The target was a metal-sensitive transcriptional regulator from the Patescibacteria group.

Target sequence: MCMEHSRFERHKKTIHHINRIEGQLKVLKRYITEDKPCHDIAHLTASVAESFNALKIRTLEGFVLHELTDKKTSEKKRKEKLTKIINLYK

Starting minibinder sequence: MEKKSKAESKELYKMAKRLFLRLFRRYRRLRRRLRRAAAGGGGSRRRRRRLRRAIRLYKKLLKSILPILYDVATDGDDAEEVDDLAKKLAR

This is the structural model for those sequences.
């Protein structure tokens, strides 16, 4: 019920985030084809990388929040999920 | 369901704390970059907005991890460490 709506809204925000990255990539491609200064290309490339790092955090947050709001999750199961997260981001 | 040794539970806490600290360092770096961008006047409005969005995401995630750290803390010393981390995040 509330969990389903919250997951839906997070997915919409994630898609918007991806759309922003797609726009950044289009501009980056244009900079390269127009032979823009290397400094400008490097700056935009770094900005795209930062955007992907933020996307990674957004998806991790969704996983963590789902774990915390699940009233049916036992202590044992929650520790299992935590172990999986830790192993994924070692 | 087997009883876990204290050493195994402490390892899990240390791993979760390491993840928190890694994310917290990134969060602090982003905040410093935003402060420099705002103070120097050289950062674009788009760059500052991207930094603010990333900072909010990191803070929200870090806040979500704190209850998990309390849950896996093995003793009072661990809990005091988590209290200190929570104070640092609130600043």
């Amino acid at each position: 019920m509330c969990m389903e709506h919250s997951r839906f809204e997070r997915h919409k925000k994630t898609i918007h985030h991806i759309n922003r990255i797609e726009g950044q990539l289009k501009v980056l491609k244009r900079y390269i084809t127009e032979d823009k200064p290397c400094h400008d290309i490097a700056h935009l490339t770094a900005s795209v990388a930062e955007s992907f790092n933020a996307l990674k955090i957004r998806t991790l947050e969704g996983f963590v929040l789902h774990e915390l709001t699940d009233k049916k999750t036992s202590e044992k199961k929650r520790k299992e999920k935590l172990t999986k997260i830790i192993n994924l981001y070692k | 369901m087997e009883k876990k040794s204290k050493a195994e539970s402490k390892e899990l806490y240390k791993m979760a704390k390491r993840l928190f600290l890694r994310l917290f360092r990134r969060y602090r770096r982003l905040r410093r970059r935003l402060r420099r961008a705002a103070a120097g006047g050289g950062g674009s409005r788009r760059r500052r907005r991207r930094l603010r969005r990333a900072i909010r995401l990191y803070k929200k995630l870090l806040k979500s991890i704190l209850p998990i750290l309390y849950d896996v803390a093995t003793d009072g010393d661990d809990a005091e460490e988590v209290d200190d981390l929570a104070k640092k995040l609130a600043r």

Every structure and binding outcome described here was predicted computationally, and none was measured.

The first variant carried the binder replacements L19H and A54V and was less likely to bind, by the model, than the starting design, which remained the reference. Binder L19, in helix 1, had rested against target I86, whereas binder A54, in helix 2, had no stable contact. The variant could not be placed reliably on the target, so its contacts were unknown.

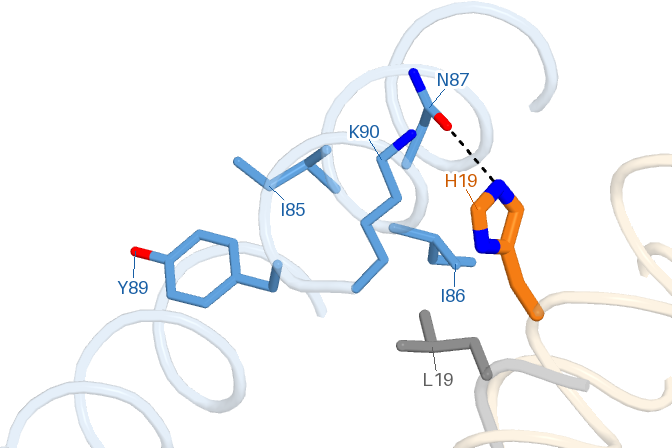
Binder L19H near target I85, I86, N87, Y89 and K90, with the old side chain gray, the new one orange and target residues blue. Only one of the repeated predictions is pictured each time, with dashes for its possible hydrogen bonds; the discussion ignores those that don't recur across predictions.

Combining L12Y and A16Q in helix 1 lowered the predicted likelihood of binding. In the reference, binder L12 lay against target K79, and A16 grazed target L82 and I86. No dependable complex emerged for the variant. Larger, more polar side chains may have fitted this surface poorly.

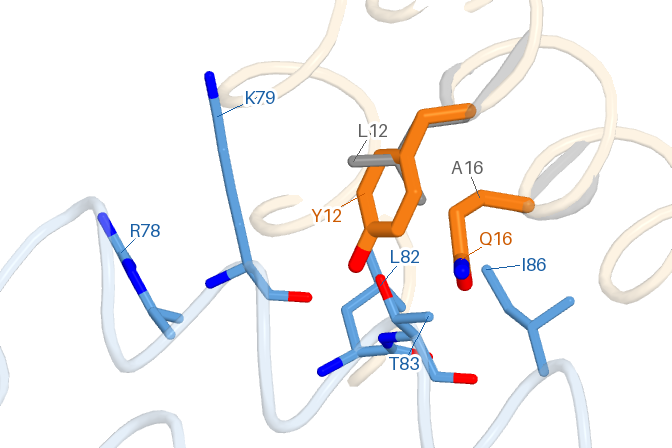
Binder L12Y and A16Q, overlaid on the reference pose, with target K79, L82 and I86.

With L23Q and Y70R, the design was more likely to bind, by the model, and became the reference. In helix 1, binder Q23 kept the leucine's marginal contact with target I57 and also approached target Y89. Binder position 70 had no steady partner before or after, while binder S9 gained a hydrogen bond to target E75. Neither replacement could be credited alone.

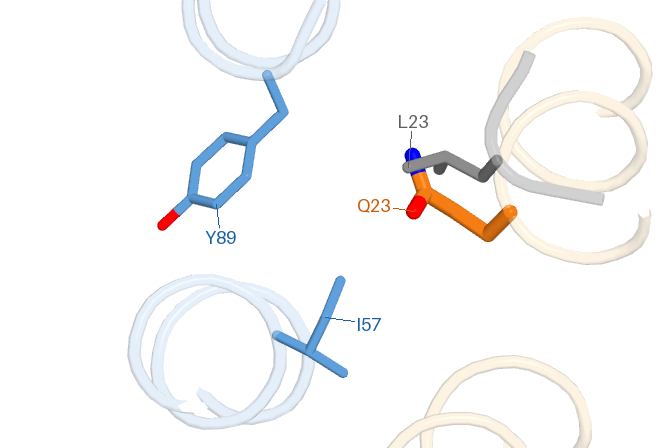
Binder L23Q with target I57 and Y89.

E8D and R26K, both in helix 1, raised the modelled likelihood of binding and were carried forward. Binder E8 had sat near the like charge of target E75, whereas the shorter D8 formed a salt bridge with target K79. Binder R26 had only skimmed target Y89 and K90, but K26 hydrogen-bonded to the K90 backbone. Binder Q23 also gained a hydrogen bond to the target Y89 backbone, L19 moved from target I86 to L60, and L12 lost target L82. Better polar pairing at both ends of the helix plausibly explained the gain.

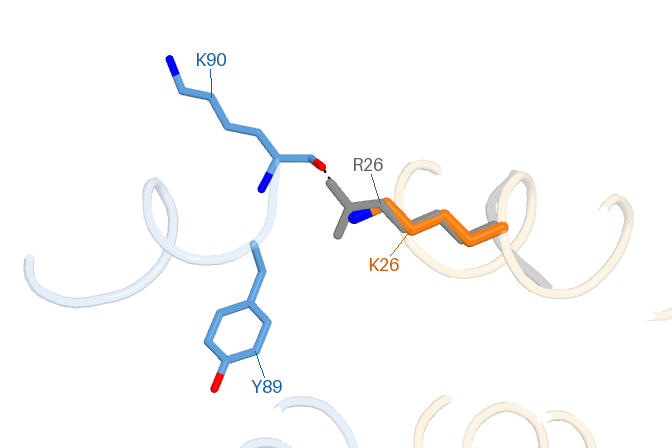
Binder R26K with target Y89 and K90.

The model rated the variant with L19S and R22E far less likely to bind. Binder L19 had contacted target L60, and R22 had lain along target K90 while hydrogen-bonding to the I86 backbone. The variant's placement was uncertain, but serine offers little hydrophobic surface, and glutamate cannot replace arginine as a hydrogen-bond donor.

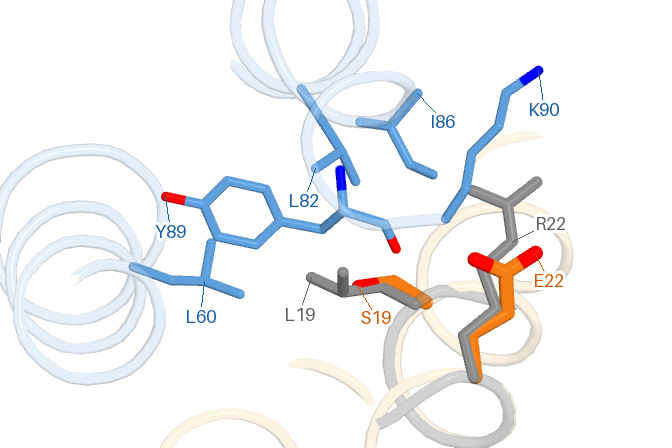
Binder L19S and R22E, overlaid on the reference pose, with target L60, I86 and K90.

M15I with R33A made predicted binding much less likely. Binder M15 had spanned target K79, L82 and T83, whereas the branched I15 met L82 and I86. Farther along helix 1, alanine removed the salt bridge from binder R33 to target E50. Binder L19 and R53 also lost their packing against target L60 and R20, respectively. New contacts, including a salt bridge between binder K60 and target E61, apparently did not compensate.

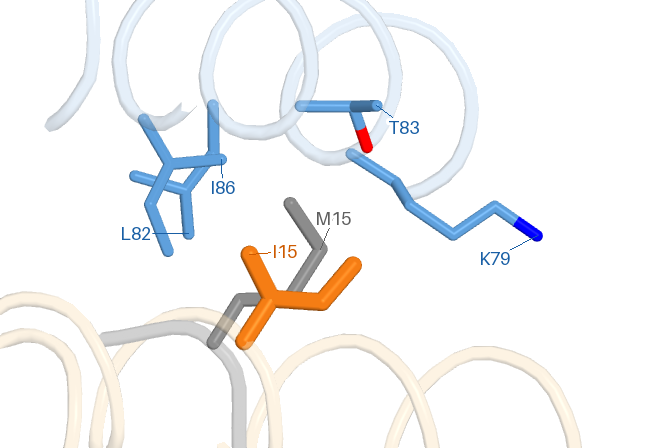
Binder M15I with target K79, L82, T83 and I86.

A variant bearing Q23R and D71N was far less likely to bind, according to the model. Binder Q23 had hydrogen-bonded to the target Y89 backbone. In helix 2, binder D71 had formed salt bridges with target K71 and R78, although it also lay near the acidic target E75. Lengthening one side chain or neutralizing the other could have upset these pairings, but no reliable structure was available to show it.

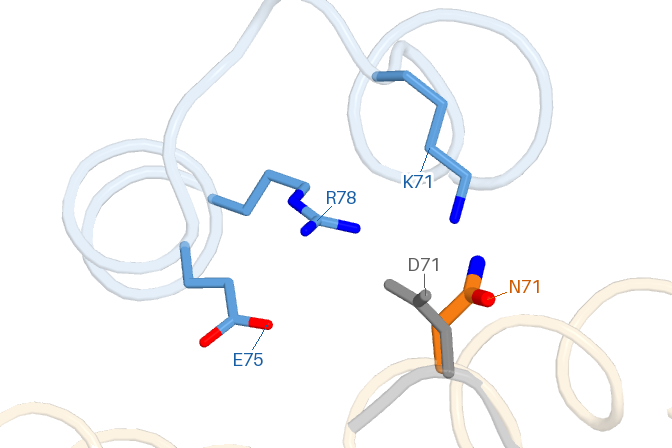
Binder D71N, overlaid on the reference pose, with target K71, E75 and R78.

After the helix 2 replacements R53F and S64V, the predicted likelihood of binding fell sharply. Binder R53 had packed against target R20 despite their shared charge, and F53 made only glancing contacts with target H17, R20, A54 and R58. Binder V64 kept the serine's contact with target L65 and added target V64. The pose shifted, with binder L57 losing target R58 and binder L19 regaining target I86. The added hydrophobic surface may have come at the expense of the helix's overall fit.

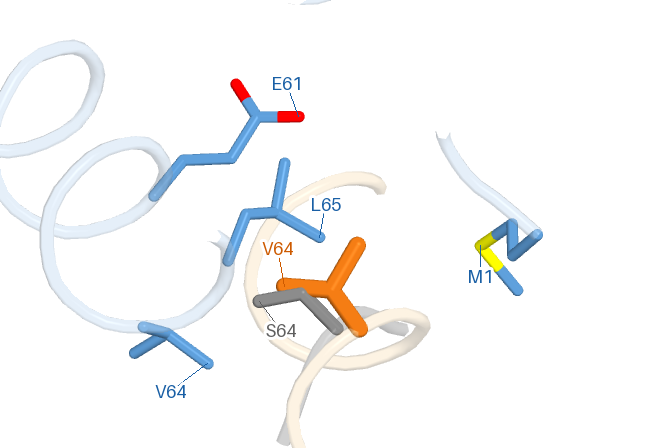
Binder S64V with target E61, V64 and L65.

D8Y and L12S together left the design much less likely to bind in the model. They removed the binder carboxylate that had paired with target K79 and the leucine that had nestled among target E75, R78 and K79. The variant had no well-defined pose. Both charge pairing and cover for the aliphatic stems of these target residues may have mattered.

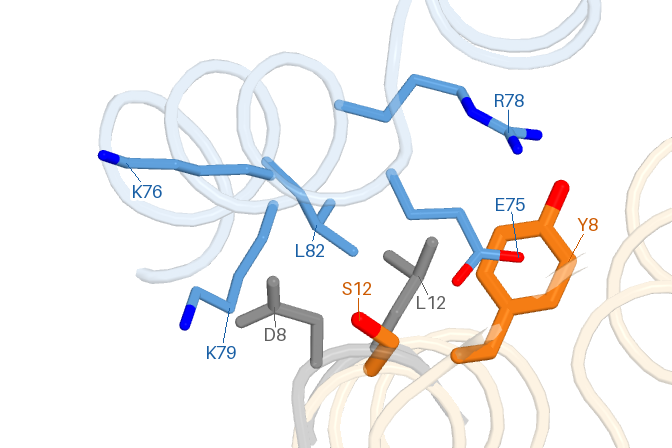
Binder L12S and D8Y, overlaid on the reference pose, with target E75, K76, R78 and K79.

For R22A with V72N, the model found binding less likely. Binder A22 lost the arginine's contacts with target K90 and the I86 backbone, and N72, in helix 2, lost the valine's contact with target E75. The hydrogen bond from binder S9 to target E75 and the salt bridge from binder D71 to target R78 also disappeared, suggesting a loosening beyond the replaced residues.

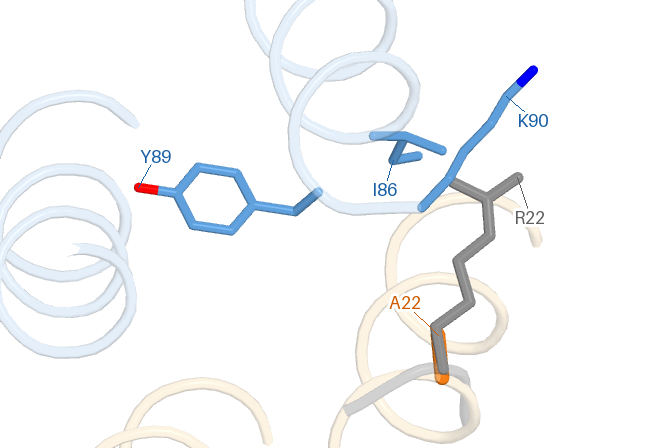
Binder R22A with target I86, Y89 and K90.

Introducing K4R and L61F greatly reduced the computed likelihood of binding. Binder K4 had formed a salt bridge with target E75, but R4 found no stable partner. Binder F61 touched target I57, L60 and E61, just as the leucine had. Elsewhere in helix 2, binder S64 lost target L65 and R47 lost its salt bridge with target E50, although K60 gained one with target E61. The bulkier ring may have disturbed the seating of this helix, but its effect was not isolated.

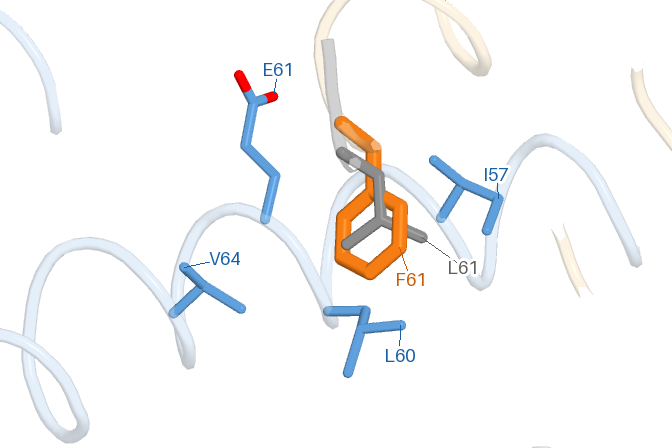
Binder L61F with target I57, L60, E61 and V64.

The pair L19M and R47Y gave a variant far less likely to bind, by the model. Binder M19 contacted target L82 instead of L60, and binder Y47 merely brushed target E50, where arginine had made a salt bridge. The lost charge pair, the redirected hydrophobic contact or both could have been responsible.

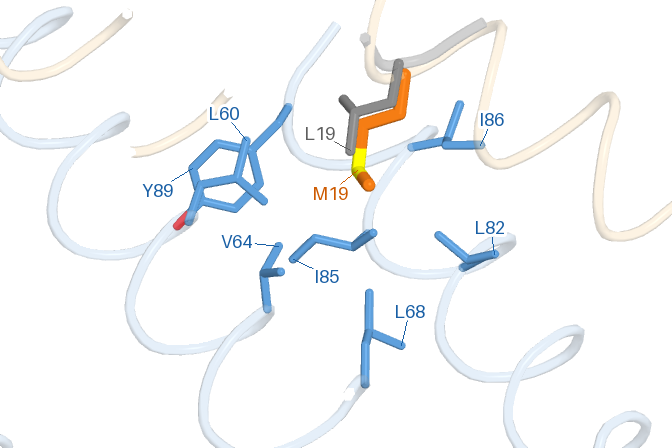
Binder L19M with target L60, V64, L82 and I86.

With L19K and R53E, binding was predicted to be much less likely. Binder L19 and R53 had leaned on target L60 and R20, respectively, and the variant could not be positioned with confidence. Glutamate might in principle have complemented target R20, but any such benefit was perhaps outweighed by placing a charged lysine in a hydrophobic patch.

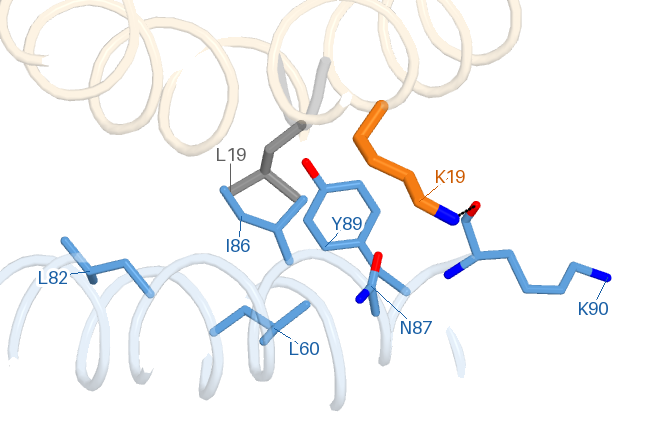
Binder L19K with target L60, L82, I86 and Y89.

E2T and A16L made the design more likely to bind in the model, and this variant became the reference. Binder position 2, in a loop, had no steady target contact with either side chain. Binder L16 packed against target L82, which alanine had scarcely reached, although binder R22 lost its hydrogen bond to the target I86 backbone. Filling a hydrophobic gap was the likelier source of the gain, though A16L was not tested alone.

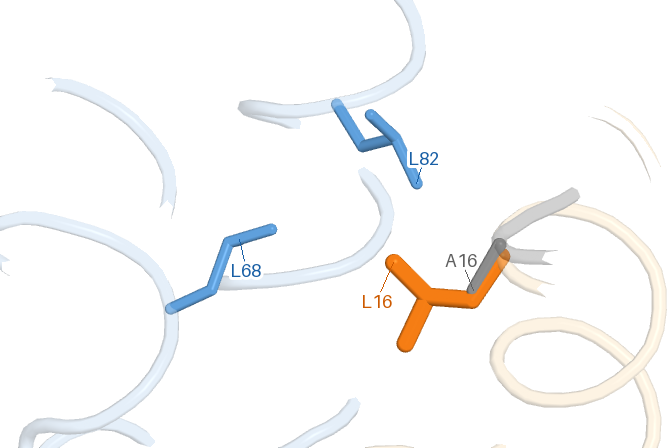
Binder A16L with target L68 and L82.

S9A with V82I left the predicted likelihood of binding essentially unchanged, and the reference was kept. Binder A9 gave up the serine's hydrogen bond to target E75, while binder D8 gained packing against that residue. Binder position 82, in helix 3, made no stable target contact in either form. The hydrogen bond thus appeared dispensable in this setting.

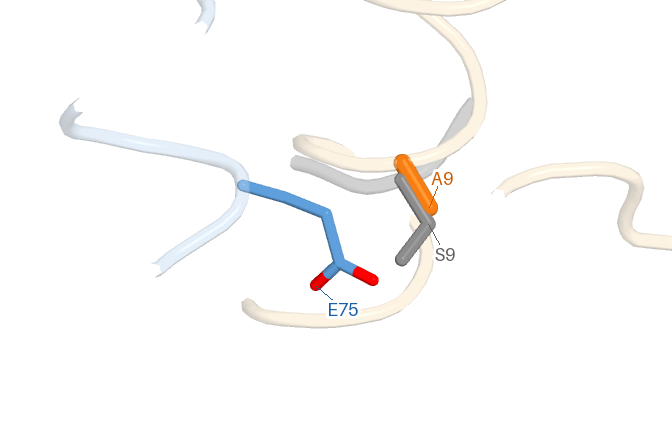
Binder S9A with target E75.

The variant containing A54I and D71Q was about as likely to bind as the reference, by the model, and was not adopted. Binder A54 had grazed target A54, whereas I54 rested on target E50. Binder D71, in this reference only faintly in contact with target K71, gave way to a glutamine that hydrogen-bonded to target R78. The contacts did not explain why these additions brought no gain.

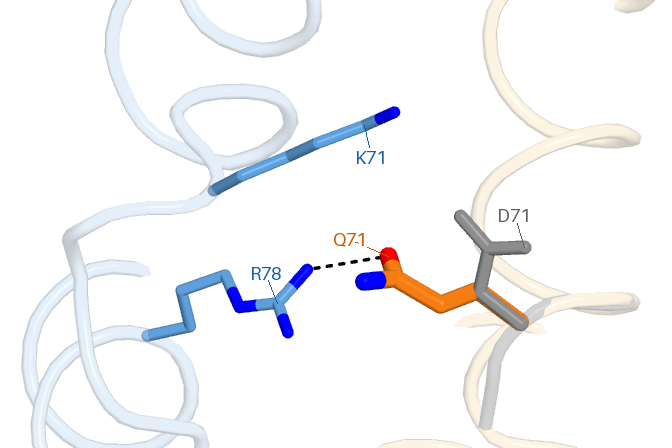
Binder D71Q with target K71 and R78.

When L16F was combined with R22I, the modelled likelihood of binding dropped steeply. Binder F16 reached target L68 as well as L82, and I22 still touched target K90. Contacts were rearranged along helix 1, however: binder D8 left target K76 and approached the like charge of E75, L12 lost target E75, and M15 ceded target I86 to R18 and L19. An oversized ring or the loss of arginine may have unsettled the helix.

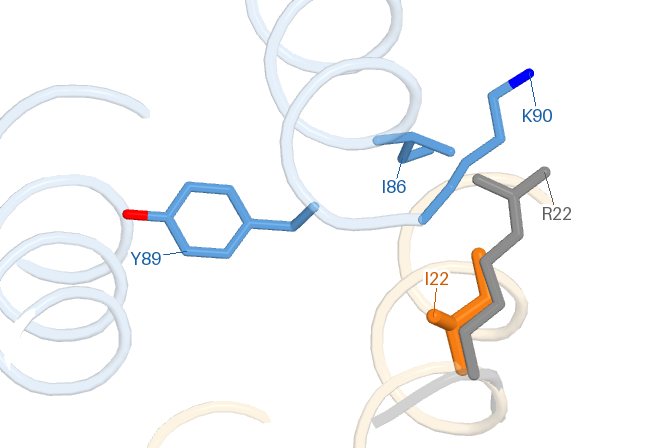
Binder R22I with target I86, Y89 and K90.

L19Y and R22N produced a design that the model considered far less likely to bind. Binder L19 had contacted target L60 and R22 had contacted target K90, but the variant yielded no trustworthy arrangement. Tyrosine may have been too large or polar for the first site, and asparagine too short for the second.

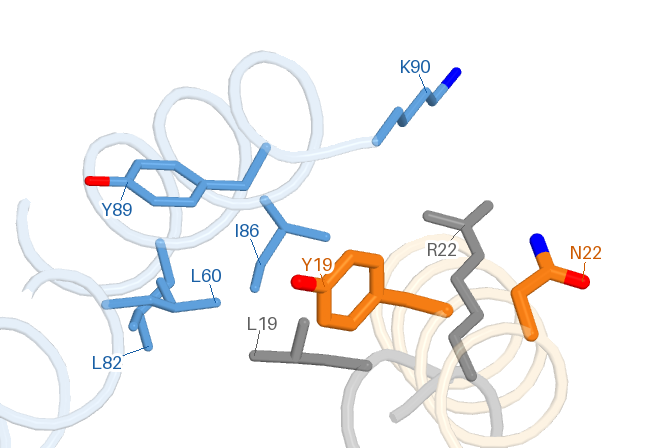
Binder L19Y and R22N with target L60, I86, Y89 and K90.

The best design overall carried E2T, E8D, A16L, L23Q, R26K and Y70R. By the model, it was far more likely to bind than the starting design, and its interface was predicted with confidence.

Final sequence: MTKKSKADSKELYKMLKRLFLRQFRKYRRLRRRLRRAAAGGGGSRRRRRRLRRAIRLYKKLLKSILPILRDVATDGDDAEEVDDLAKKLAR

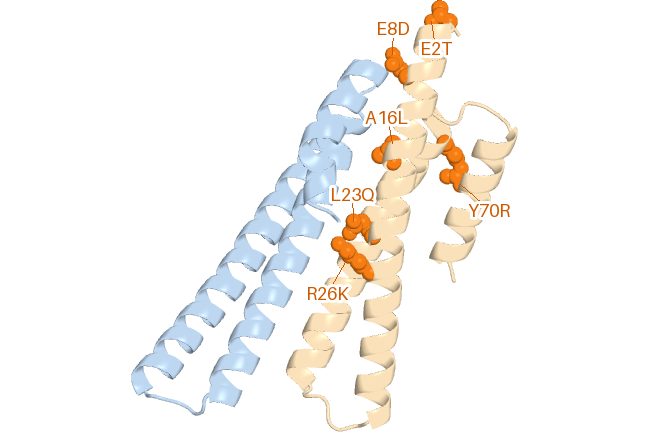
The whole final complex, with the target pale blue, the binder pale orange and side chains differing from the start shown as orange spheres.

Taken together, the predictions favored a largely aliphatic core supplied by two binder helices. In helix 1, L12 lay against target E75 and R78, M15 and L16 converged on target L82, and L19 met target L60. In helix 2, L57, Y58, L61, S64, I65 and I68 followed the target surface from A54 to L68. Around this core, the favored design placed a short acid at binder position 8 opposite target K79, an arginine at 22 along target K90, and hydrogen-bonding side chains at 23 and 26 by the backbone of target Y89 and K90. Binder R47 and R50 paired with target E50.

The predictions tolerated the changes tried at binder positions 9 and 82, but disfavored variants with polar or aromatic residues at 12, 16 or 19, or phenylalanine at 61. Every variant that replaced binder L19, R22 or R53 also fared worse. Because replacements always came in pairs, these preferences remained inferences, but they pointed toward filling hydrophobic gaps with moderately sized side chains while preserving the surrounding charge pairs.